Fitting a Nanobody to a Putative NatB Acetyltransferase

A surface that combines greasy helical side chains, a strand edge and acidic groups poses three chemical problems at once. A binder must cover the hydrocarbon, pair with the exposed backbone and accommodate the charges. Such a site lay on the target, a putative methionine N(alpha)-acetyltransferase (NatB, GNAT family) from Medicago truncatula. All structures and effects described here came from computation rather than experiment.

Target sequence: MISPGVVVRDATPVDLFKILVDAVLPDVDTQSLVNGKLLQVATDDLLGIIFGYIVFDVGELKHNGYGHITSLFVNPIFRRKGHATRLVTMAQMDLEKQGAAYISVLVPKTNTDALLFFEKMGYEKEVVKGNNINGNDDANVIMMKKLKGKQMHSAETEGNPKGT

Starting nanobody: QVQLQESGGGLVQSGGSLRLSCAASRNILSLDAYGWYRQAPGNQRELVASIALDDKTNYVDSVKGRFTISRDIAENTVYLQMNSLNPEDTAVYYCKGANLRDRRVFAYWGKGTQVTVSS

Structure prediction before any mutation:
């Protein structure tokens, strides 16, 4: 049954228990992925089900501010039902409200499903050549998307019409 | 500055008992959830037991009936009582806690305490 009551919202303490204790495999260091970051859940509040979650933050960039997705998870039982799209869309909106002009995500090169998903969401692979520290860029690719709206019209902003 | 500190590990014979403690520092905000995890050499860290704010608990099947998680809110401490230990319980045990502040998530790991169960 697909419930029309699916919402995306900030996590609550009950959600922390379900996500950080029950759903996360003990791995290298989930602290580096979550600490100080925003956490939102896709949930059916009536049924008490968490379909997935997203971890993201806004960087401390004052110019061309970037948002960054550090984790995106949808429970395998509930995949292919649009939850990842809902989570990413709501995080993008939240980041836009916080002033982000771009959003990025680091995707393992071997994760073909995630690469295709983010491409369908309008993200593009970034070729990181001159700015990479040599040595360890072979496992992941950065994918980026320009967020709508708050565009600094570089040549056209502030009524500077170069009407020459 | 938030710190978790485990204690109570050690060497015990098969069939024995140990009680692990995990205390949060005085400057830590109330944690919303606690878990105990363990990691044997060559394995991934795995959840053992968890306890929520309303004292609802969960256990992995291999420890049900033998381990009990509990907490003391006044002492800001969580415990793991381990009974009927066997050599397969040998591992480093880690405490984990989590909370929310200003919409932001924080998770904390302890440094771990060794539990060794001899034959």
């Amino acid at each position: 049954m697909i419930s029309p009551g699916v919402v995306v919202r900030d996590a609550t303490p009950v959600d922390l228990f379900k996500i950080l204790v029950d759903a996360v495999l003990p791995d290298v260091d989930t602290q580096s992925l979550v600490n100080g970051k925003l956490l939102q859940v896709a949930t059916d509040d009536l049924l008490g089900i968490i379909f997935g979650y997203i971890v993201f933050d806004v960087g401390e960039l004052k110019h061309n501010g970037y948002g960054h997705i550090t984790s995106l998870f949808v429970n395998p039982i509930f995949r292919r039902k649009g939850h990842a799209t809902r989570l990413v869309t709501m995080a993008q909106m939240d980041l836009e409200k916080q002033g982000a002009a771009y959003i990025s995500v680091l995707v393992p090169k071997t994760n073909t499903d995630a690469l295709l998903f983010f491409e369908k969401m309008g993200y593009e692979k970034e070729v990181v050549k001159g700015n990479n520290i040599n040595g360890n860029d072979d496992a992941n690719v950065i994918m980026m998307k320009k967020l709508k709206g708050k565009q600094m019209h570089s040549a056209e902003t502030e009524g500077n019409p170069k009407g020459t | 500055q938030v710190q978790l500190q485990e204690s109570g590990g050690g060497l015990v014979q098969s069939g024995g008992s140990l009680r692990l403690s995990c205390a949060a520092s005085r400057n830590i905000l109330s944690l919303d959830a606690y878990g105990w995890y363990r990691q044997a050499p060559g394995n991934q860290r795995e959840l053992v037991a968890s306890i929520a704010l309303d004292d609802k608990t969960n256990y992995v099947d291999s420890v049900k009936g033998r381990f009990t998680i509990s907490r003391d809110i006044a002492e800001n401490t969580v415990y793991l009582q381990m009974n009927s230990l066997n050599p397969e319980d040998t591992a480093v045990y880690y405490c984990k806690g989590a909370n929310l502040r200003d919409r932001r998530v924080f998770a904390y790991w302890g440094k771990g305490t060794q539990v060794t169960v001899s034959s």

Residues are numbered sequentially along each chain, not by an antibody scheme. At the start, the binder's CDR1, CDR2 and framework faced the target's helical residues Pro13, Phe17, Leu20 and Val21. Its CDR3 touched target Leu16, ran along the stretch from Val34 to Leu39, and reached Asp10 and Asp94. Each design was made by mutating the running best, initially this nanobody.

Design 1. Against the target, Tyr34→Phe + Phe106→Pro made for a far worse predicted binder. Tyr34 in CDR1 had made no steady contact, whereas Phe106 in CDR3 had rested on target Asn35 and Gly36. The variant could not be placed reliably. Proline, which lacks an aromatic ring and constrains the backbone, was the likelier culprit, although the pair did not establish this.

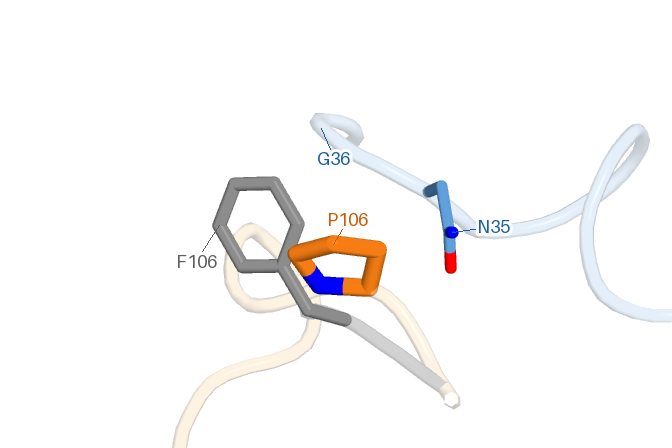
Phe106→Pro overlaid on the earlier pose beside Asn35 and Gly36, with the old side chain gray, the new one orange and target residues blue. Here and below, any dashes link polar atoms that lie close in one sampled model; the text goes by what most predictions agree on, which may be fewer bonds.

Design 2. Upon Gly35→Leu + Arg103→Tyr, the complex was predicted to form less readily. Leu35 in CDR1 reached target Leu20. In CDR3, Tyr103 still touched target Asp10 and made a backbone hydrogen bond with Leu39, but a neutral ring could not reproduce arginine's salt bridges to Asp10 and Asp94. Binder Tyr37 and Ala107 also lost hydrogen bonds. Either mutation could have contributed.

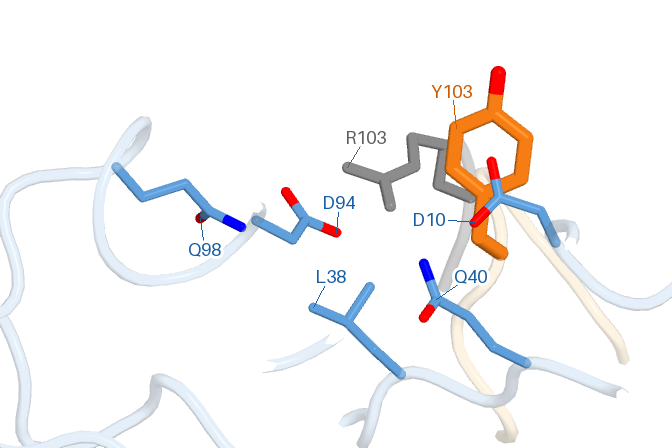
Arg103→Tyr among target Asp10, Leu38, Gln40 and Asp94.

Design 3. With Ala33→Val in place, the binder appeared in the model to outbind the running best. Alanine at this CDR1 position had touched only target Phe17, while valine spanned Leu16, Phe17 and Leu20. Its branched side chain probably filled space against the hydrophobic helix. Binder Arg104 also gained a salt bridge to target Asp57. Val33 was carried forward.

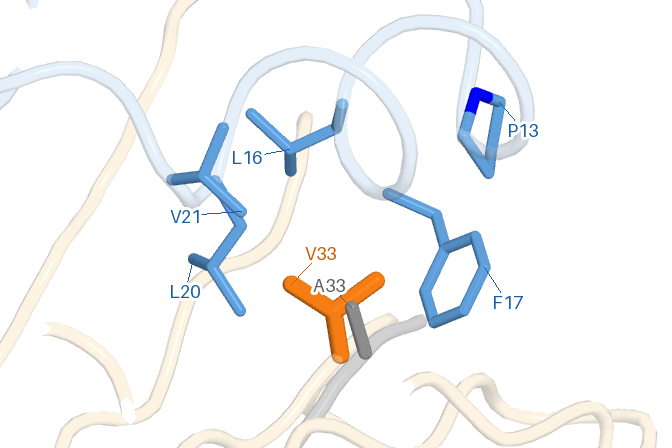
Ala33→Val beside target Leu16, Phe17 and Leu20.

Design 4. Predicted binding with Leu100→Gln + Arg104→Ser worsened sharply, and no dependable pose emerged. In CDR3, Leu100 had nestled against target Ala11, Thr12, Pro13 and Leu16. Arg104 had lain along target Gly36 to Leu38, hydrogen bonding to the Gly36 backbone and pairing with Asp57. Removing a hydrophobic anchor and a charge together plausibly explained the loss.

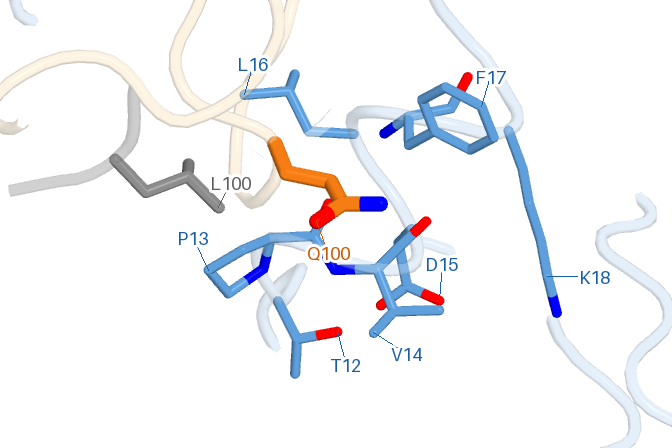
Leu100→Gln overlaid on the earlier pose near target Thr12, Pro13 and Leu16.

Design 5. Against the target, Asn58→Tyr made for an essentially unchanged binder in the prediction. Asparagine at this CDR2 position had only grazed target Phe17 and Val21, and tyrosine settled against Val21. The added contact brought no clear benefit, so the mutation was set aside.

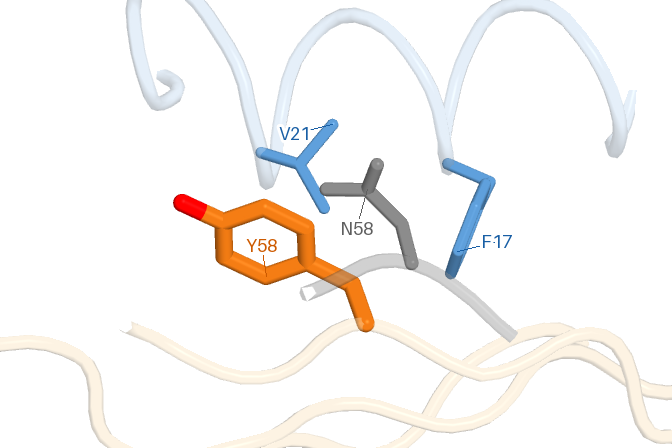
Asn58→Tyr beside target Phe17 and Val21.

Design 6. Upon Val33→Asn + Lys56→Ile + Arg104→Ser + Val105→Thr, the modelled complex formed far less readily and had no reliable arrangement. Lys56 in CDR2 had scarcely reached target Phe17, but the other positions were well engaged. Val33 had covered the helix, Arg104 had paired with target Asp57, and Val105 in CDR3 had touched target Leu39 while its backbone bonded to Gly36 and Lys37. Polar groups probably suited the valine sites poorly, though no single mutation could be blamed.

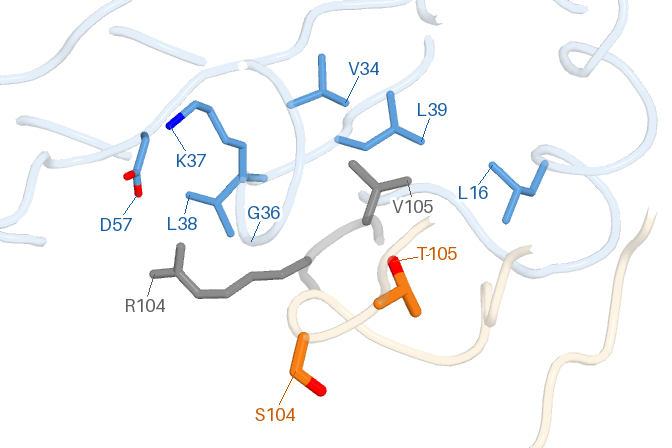
Val105→Thr and Arg104→Ser overlaid on the earlier pose near target Gly36, Lys37, Leu39 and Asp57.

Design 7. With Asn99→Tyr + Ala107→Gln in place, the binder was predicted to outbind the running best. Both positions lay in CDR3. Tyr99, like the asparagine before it, only brushed target Leu16. Ala107 had made backbone hydrogen bonds to target Gln31 and Asn35; glutamine kept the latter and extended onto Leu25 and Val34. That longer reach offered a plausible explanation, but it was not tested alone. Both mutations were retained.

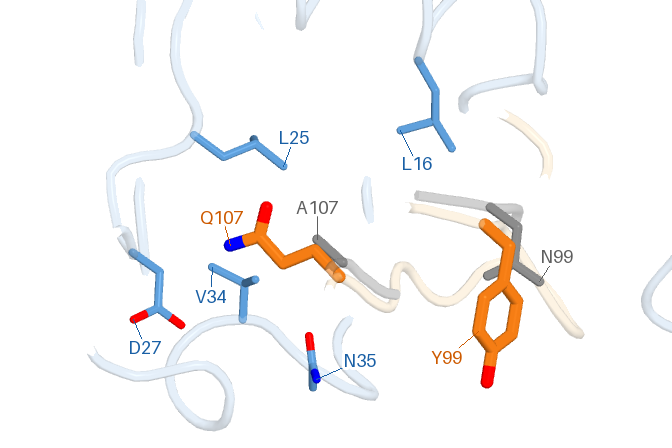
Ala107→Gln and Asn99→Tyr with target Leu16, Leu25, Val34 and Asn35.

Design 8. Computed binding with Ala52→Trp worsened. Alanine in CDR2 had sat against target Phe17, and tryptophan kept that contact while adding Val14. However, binder Asn58 lost the contact it had by then made with target Val21. The large indole may have displaced the loop from a helix that a methyl group already fitted.

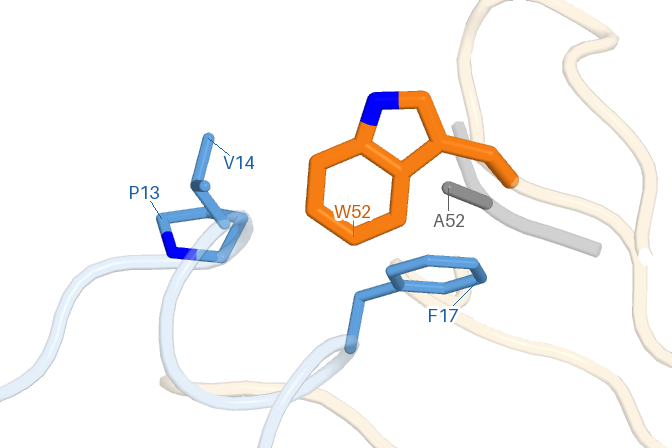
Ala52→Trp beside target Pro13, Val14 and Phe17.

Design 9. Against the target, Leu100→Phe made for a worse predicted binder. Phenylalanine touched the same target residues as leucine, Ala11 to Pro13 and Leu16, but the surroundings shifted. Binder Val33 exchanged target Leu16 for Pro13, Tyr37 and Lys96 gained Phe17, and Ala52 and Asn58 lost their helix contacts. The rigid ring apparently fitted less well, suggesting that shape mattered as well as hydrophobicity.

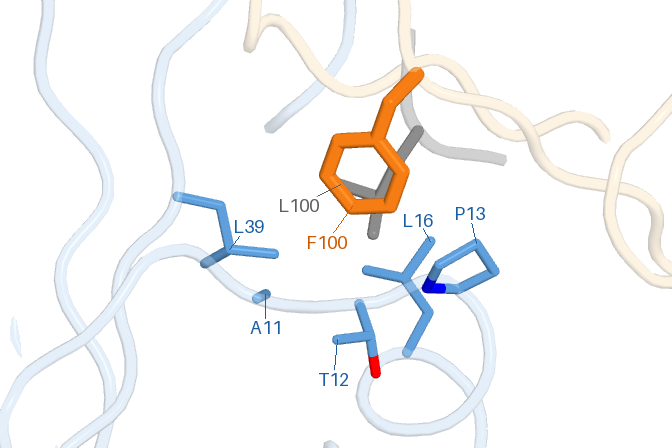
Leu100→Phe among target Ala11, Thr12, Pro13 and Leu16.

Design 10. Upon Phe106→Tyr, the complex was predicted to form about as readily. Both rings lay on target Asn35 and Gly36, and the hydroxyl found no evident partner. Binder Asn58 slipped from target Val21, and Arg103 lost a backbone hydrogen bond with target Leu39, without apparent net cost. The running best was kept.

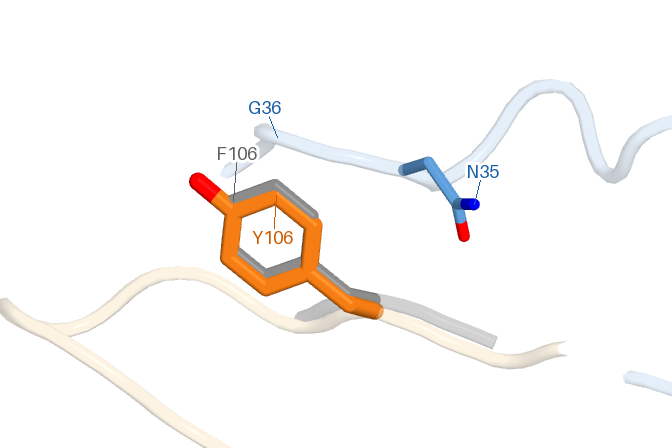
Phe106→Tyr against target Asn35 and Gly36.

Design 11. With Leu31→Phe + Lys56→Thr + Asn58→Tyr + Phe106→Tyr in place, the binder appeared by computation to outbind the running best. Position 31 in CDR1 made no steady contact before or after. Thr56 still touched target Phe17, Tyr58 touched Val21, and Tyr106 covered Asn35 and Gly36, while binder Arg103 lost its backbone bond to target Leu39. These contacts did not explain the gain. The two tyrosines had been neutral separately, so the other mutations or the combination may have been responsible. All four were carried forward.

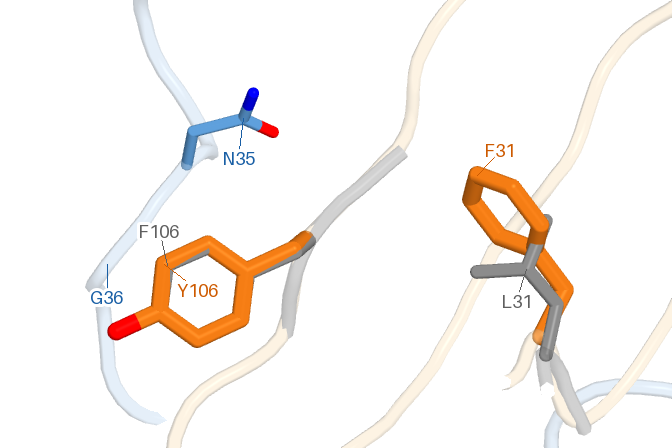
Phe106→Tyr and Leu31→Phe, shown with target Asn35 and Gly36.

Design 12. Predicted binding with Tyr34→Phe improved. Neither residue touched the target steadily, yet binder Arg103 regained its backbone hydrogen bond with target Leu39. Removing the hydroxyl may have acted indirectly, by adjusting how the binder's loops sat together. The result also strengthened the suspicion that proline had caused the loss in design 1. Phe34 joined the running best.

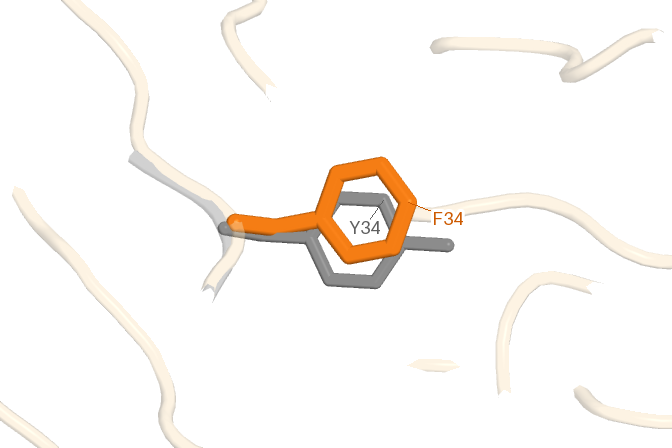
Tyr34→Phe, with no target residue near enough to be drawn.

Design 13. Against the target, Tyr58→Gly + Arg104→Gly made for a worse binder in the model. Gly58 no longer reached target Val21. Gly104 only skimmed target Gly36 to Leu38, without arginine's hydrogen bond to Gly36 or salt bridge to Asp57. Binder Arg103, Val105 and Gln107 lost contacts too, consistent with a looser CDR3, although the two mutations were not separated.

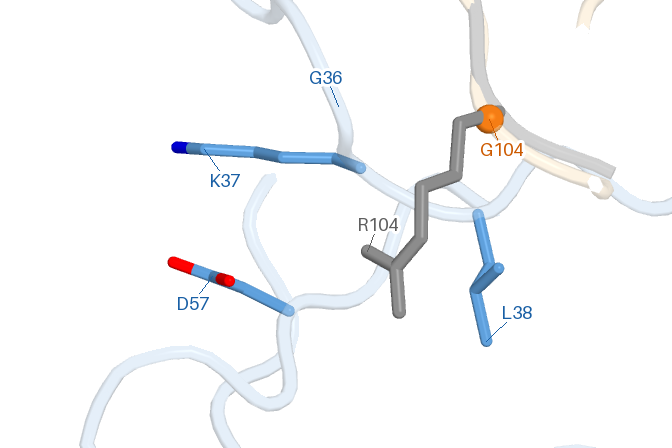
Arg104→Gly beside target Gly36, Lys37, Leu38 and Asp57.

Design 14. Upon Tyr58→Lys + Val105→Glu, the modelled complex formed less readily. Position 58 exchanged target Val21 for Phe17. Glu105 preserved the backbone bonds to target Gly36 and Lys37, but its carboxylate now had Leu16 and Leu39 for neighbors, and the Val34 contact disappeared. Binder Gln107 lost its hold on target Leu25, Pro26 and Ser32. Placing charges against hydrocarbon was a likely cost.

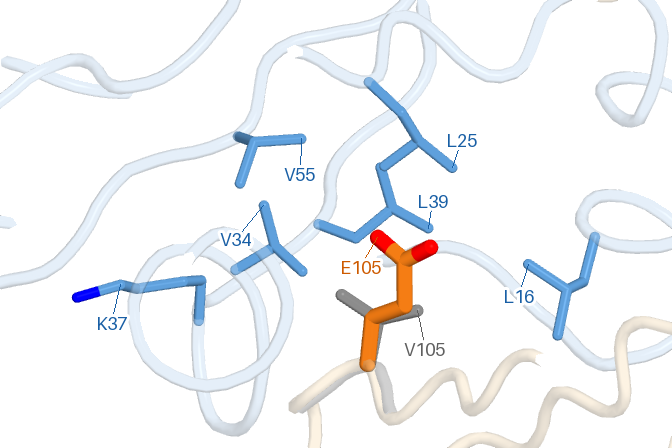
Val105→Glu among target Leu16, Val34, Lys37 and Leu39.

Design 15. With Val33→Arg + Tyr106→Arg in place, the binder was predicted to underperform the running best by a wide margin. Arg33 kept only target Phe17, giving up Leu16 and Leu20, and Arg106 kept Gly36 but not Asn35. Binder Arg103 and Arg104 lost hydrogen bonds to the target backbone. Neither new arginine formed a salt bridge, so close packing seemed to have been traded for uncompensated charge.

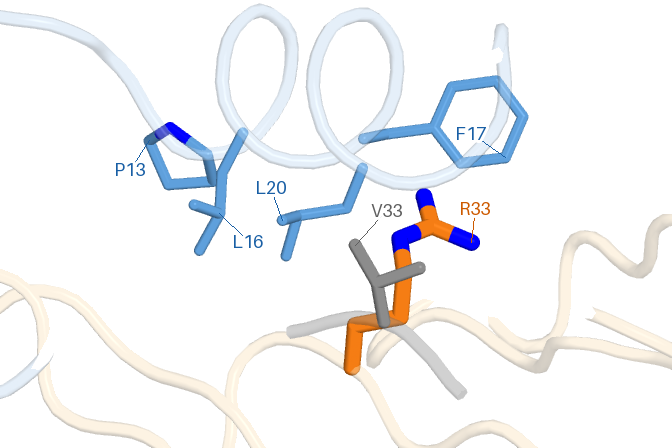
Val33→Arg beside target Pro13, Leu16, Phe17 and Leu20.

Design 16. Computed binding with Asp32→Val + Ser50→Arg + Leu100→Met + Tyr106→Val worsened greatly. Val32 in CDR1 added target Leu16 to its Pro13 contact, and Arg50 in CDR2 pressed on Val21, which serine had hardly touched. Met100 lost target Thr12, while Val106 barely reached Leu33 and Gly36. Binder Val33, Thr56 and Tyr58 each lost a helix contact. Crowding at the helix and loss of the ring could both have contributed.

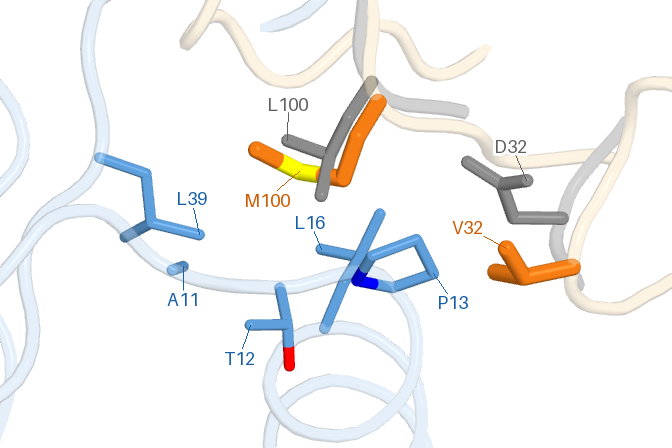
Leu100→Met and Asp32→Val near target Ala11, Thr12, Pro13 and Leu16.

Design 17. Against the target, Asp32→Leu + Ser50→His made for a far worse predicted binder. Leu32 touched target Pro13, as aspartate had, and His50 pushed against Phe17, Leu20 and Val21. Meanwhile binder Val33 lost target Leu16 and Leu20, and Gln107 lost Leu25. Histidine may have wedged the surfaces apart, but Asp32 was replaced whenever Ser50 was, so its loss remained an alternative explanation.

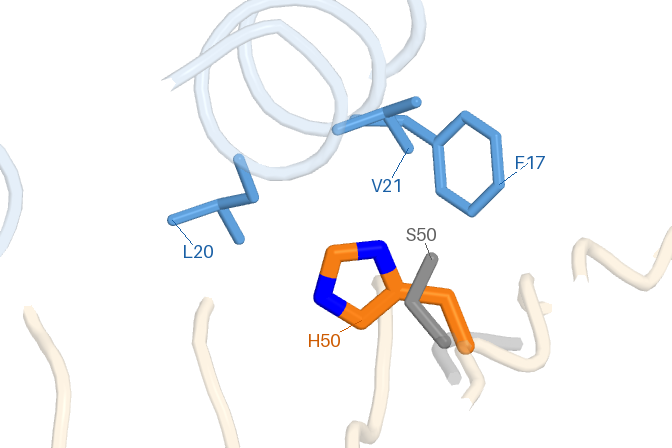
Ser50→His beside target Phe17, Leu20 and Val21.

The best overall was design 12, predicted to bind far better than the starting nanobody and with a confidently modelled interface. It carried Leu31→Phe + Ala33→Val + Tyr34→Phe + Lys56→Thr + Asn58→Tyr + Asn99→Tyr + Phe106→Tyr + Ala107→Gln.

Final sequence: QVQLQESGGGLVQSGGSLRLSCAASRNILSFDVFGWYRQAPGNQRELVASIALDDTTYYVDSVKGRFTISRDIAENTVYLQMNSLNPEDTAVYYCKGAYLRDRRVYQYWGKGTQVTVSS

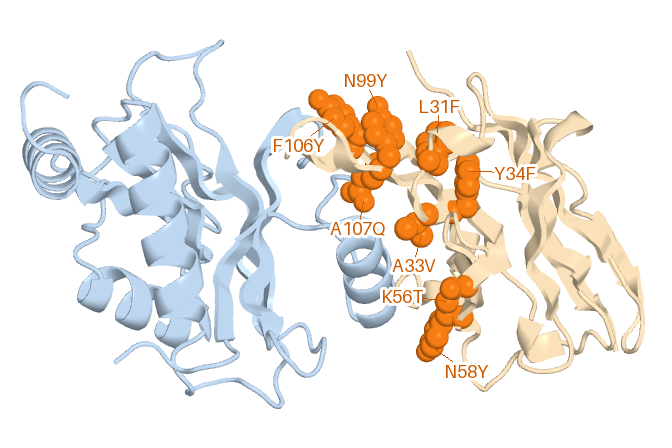
The whole final complex, with the target pale blue, the binder pale orange and side chains that differ from the start as orange spheres.

At the target's hydrophobic helix, the predictions favored closely fitting side chains of modest size: valine at binder position 33 against Leu16, Phe17 and Leu20, alanine at 52 against Phe17, and leucine at 100 against Ala11 to Pro13 and Leu16. Away from direct contact, they preferred phenylalanine to tyrosine at binder position 34.

Along the strand edge, the favored designs kept Arg103 for target Asp10 and Asp94, Arg104 for target Asp57, and a nonpolar Val105 whose backbone paired with target Gly36 and Lys37. Either phenylalanine or tyrosine at binder position 106 covered target Asn35 and Gly36, and Gln107 added packing and hydrogen bonds to the loop around target Leu25 and Ser32. Support for the arginines, Val105 and Gln107 came from contacts and combined mutations rather than isolated tests.

The predictions disfavored bulky rings at binder positions 52 and 100. Less conclusively, they argued against polar or charged groups at 33, 100 and 105, against losing either arginine or the ring at 106, and against enlarging Ser50 while replacing Asp32. Added contact was a poor guide whenever it came at the expense of a neighbor's fit.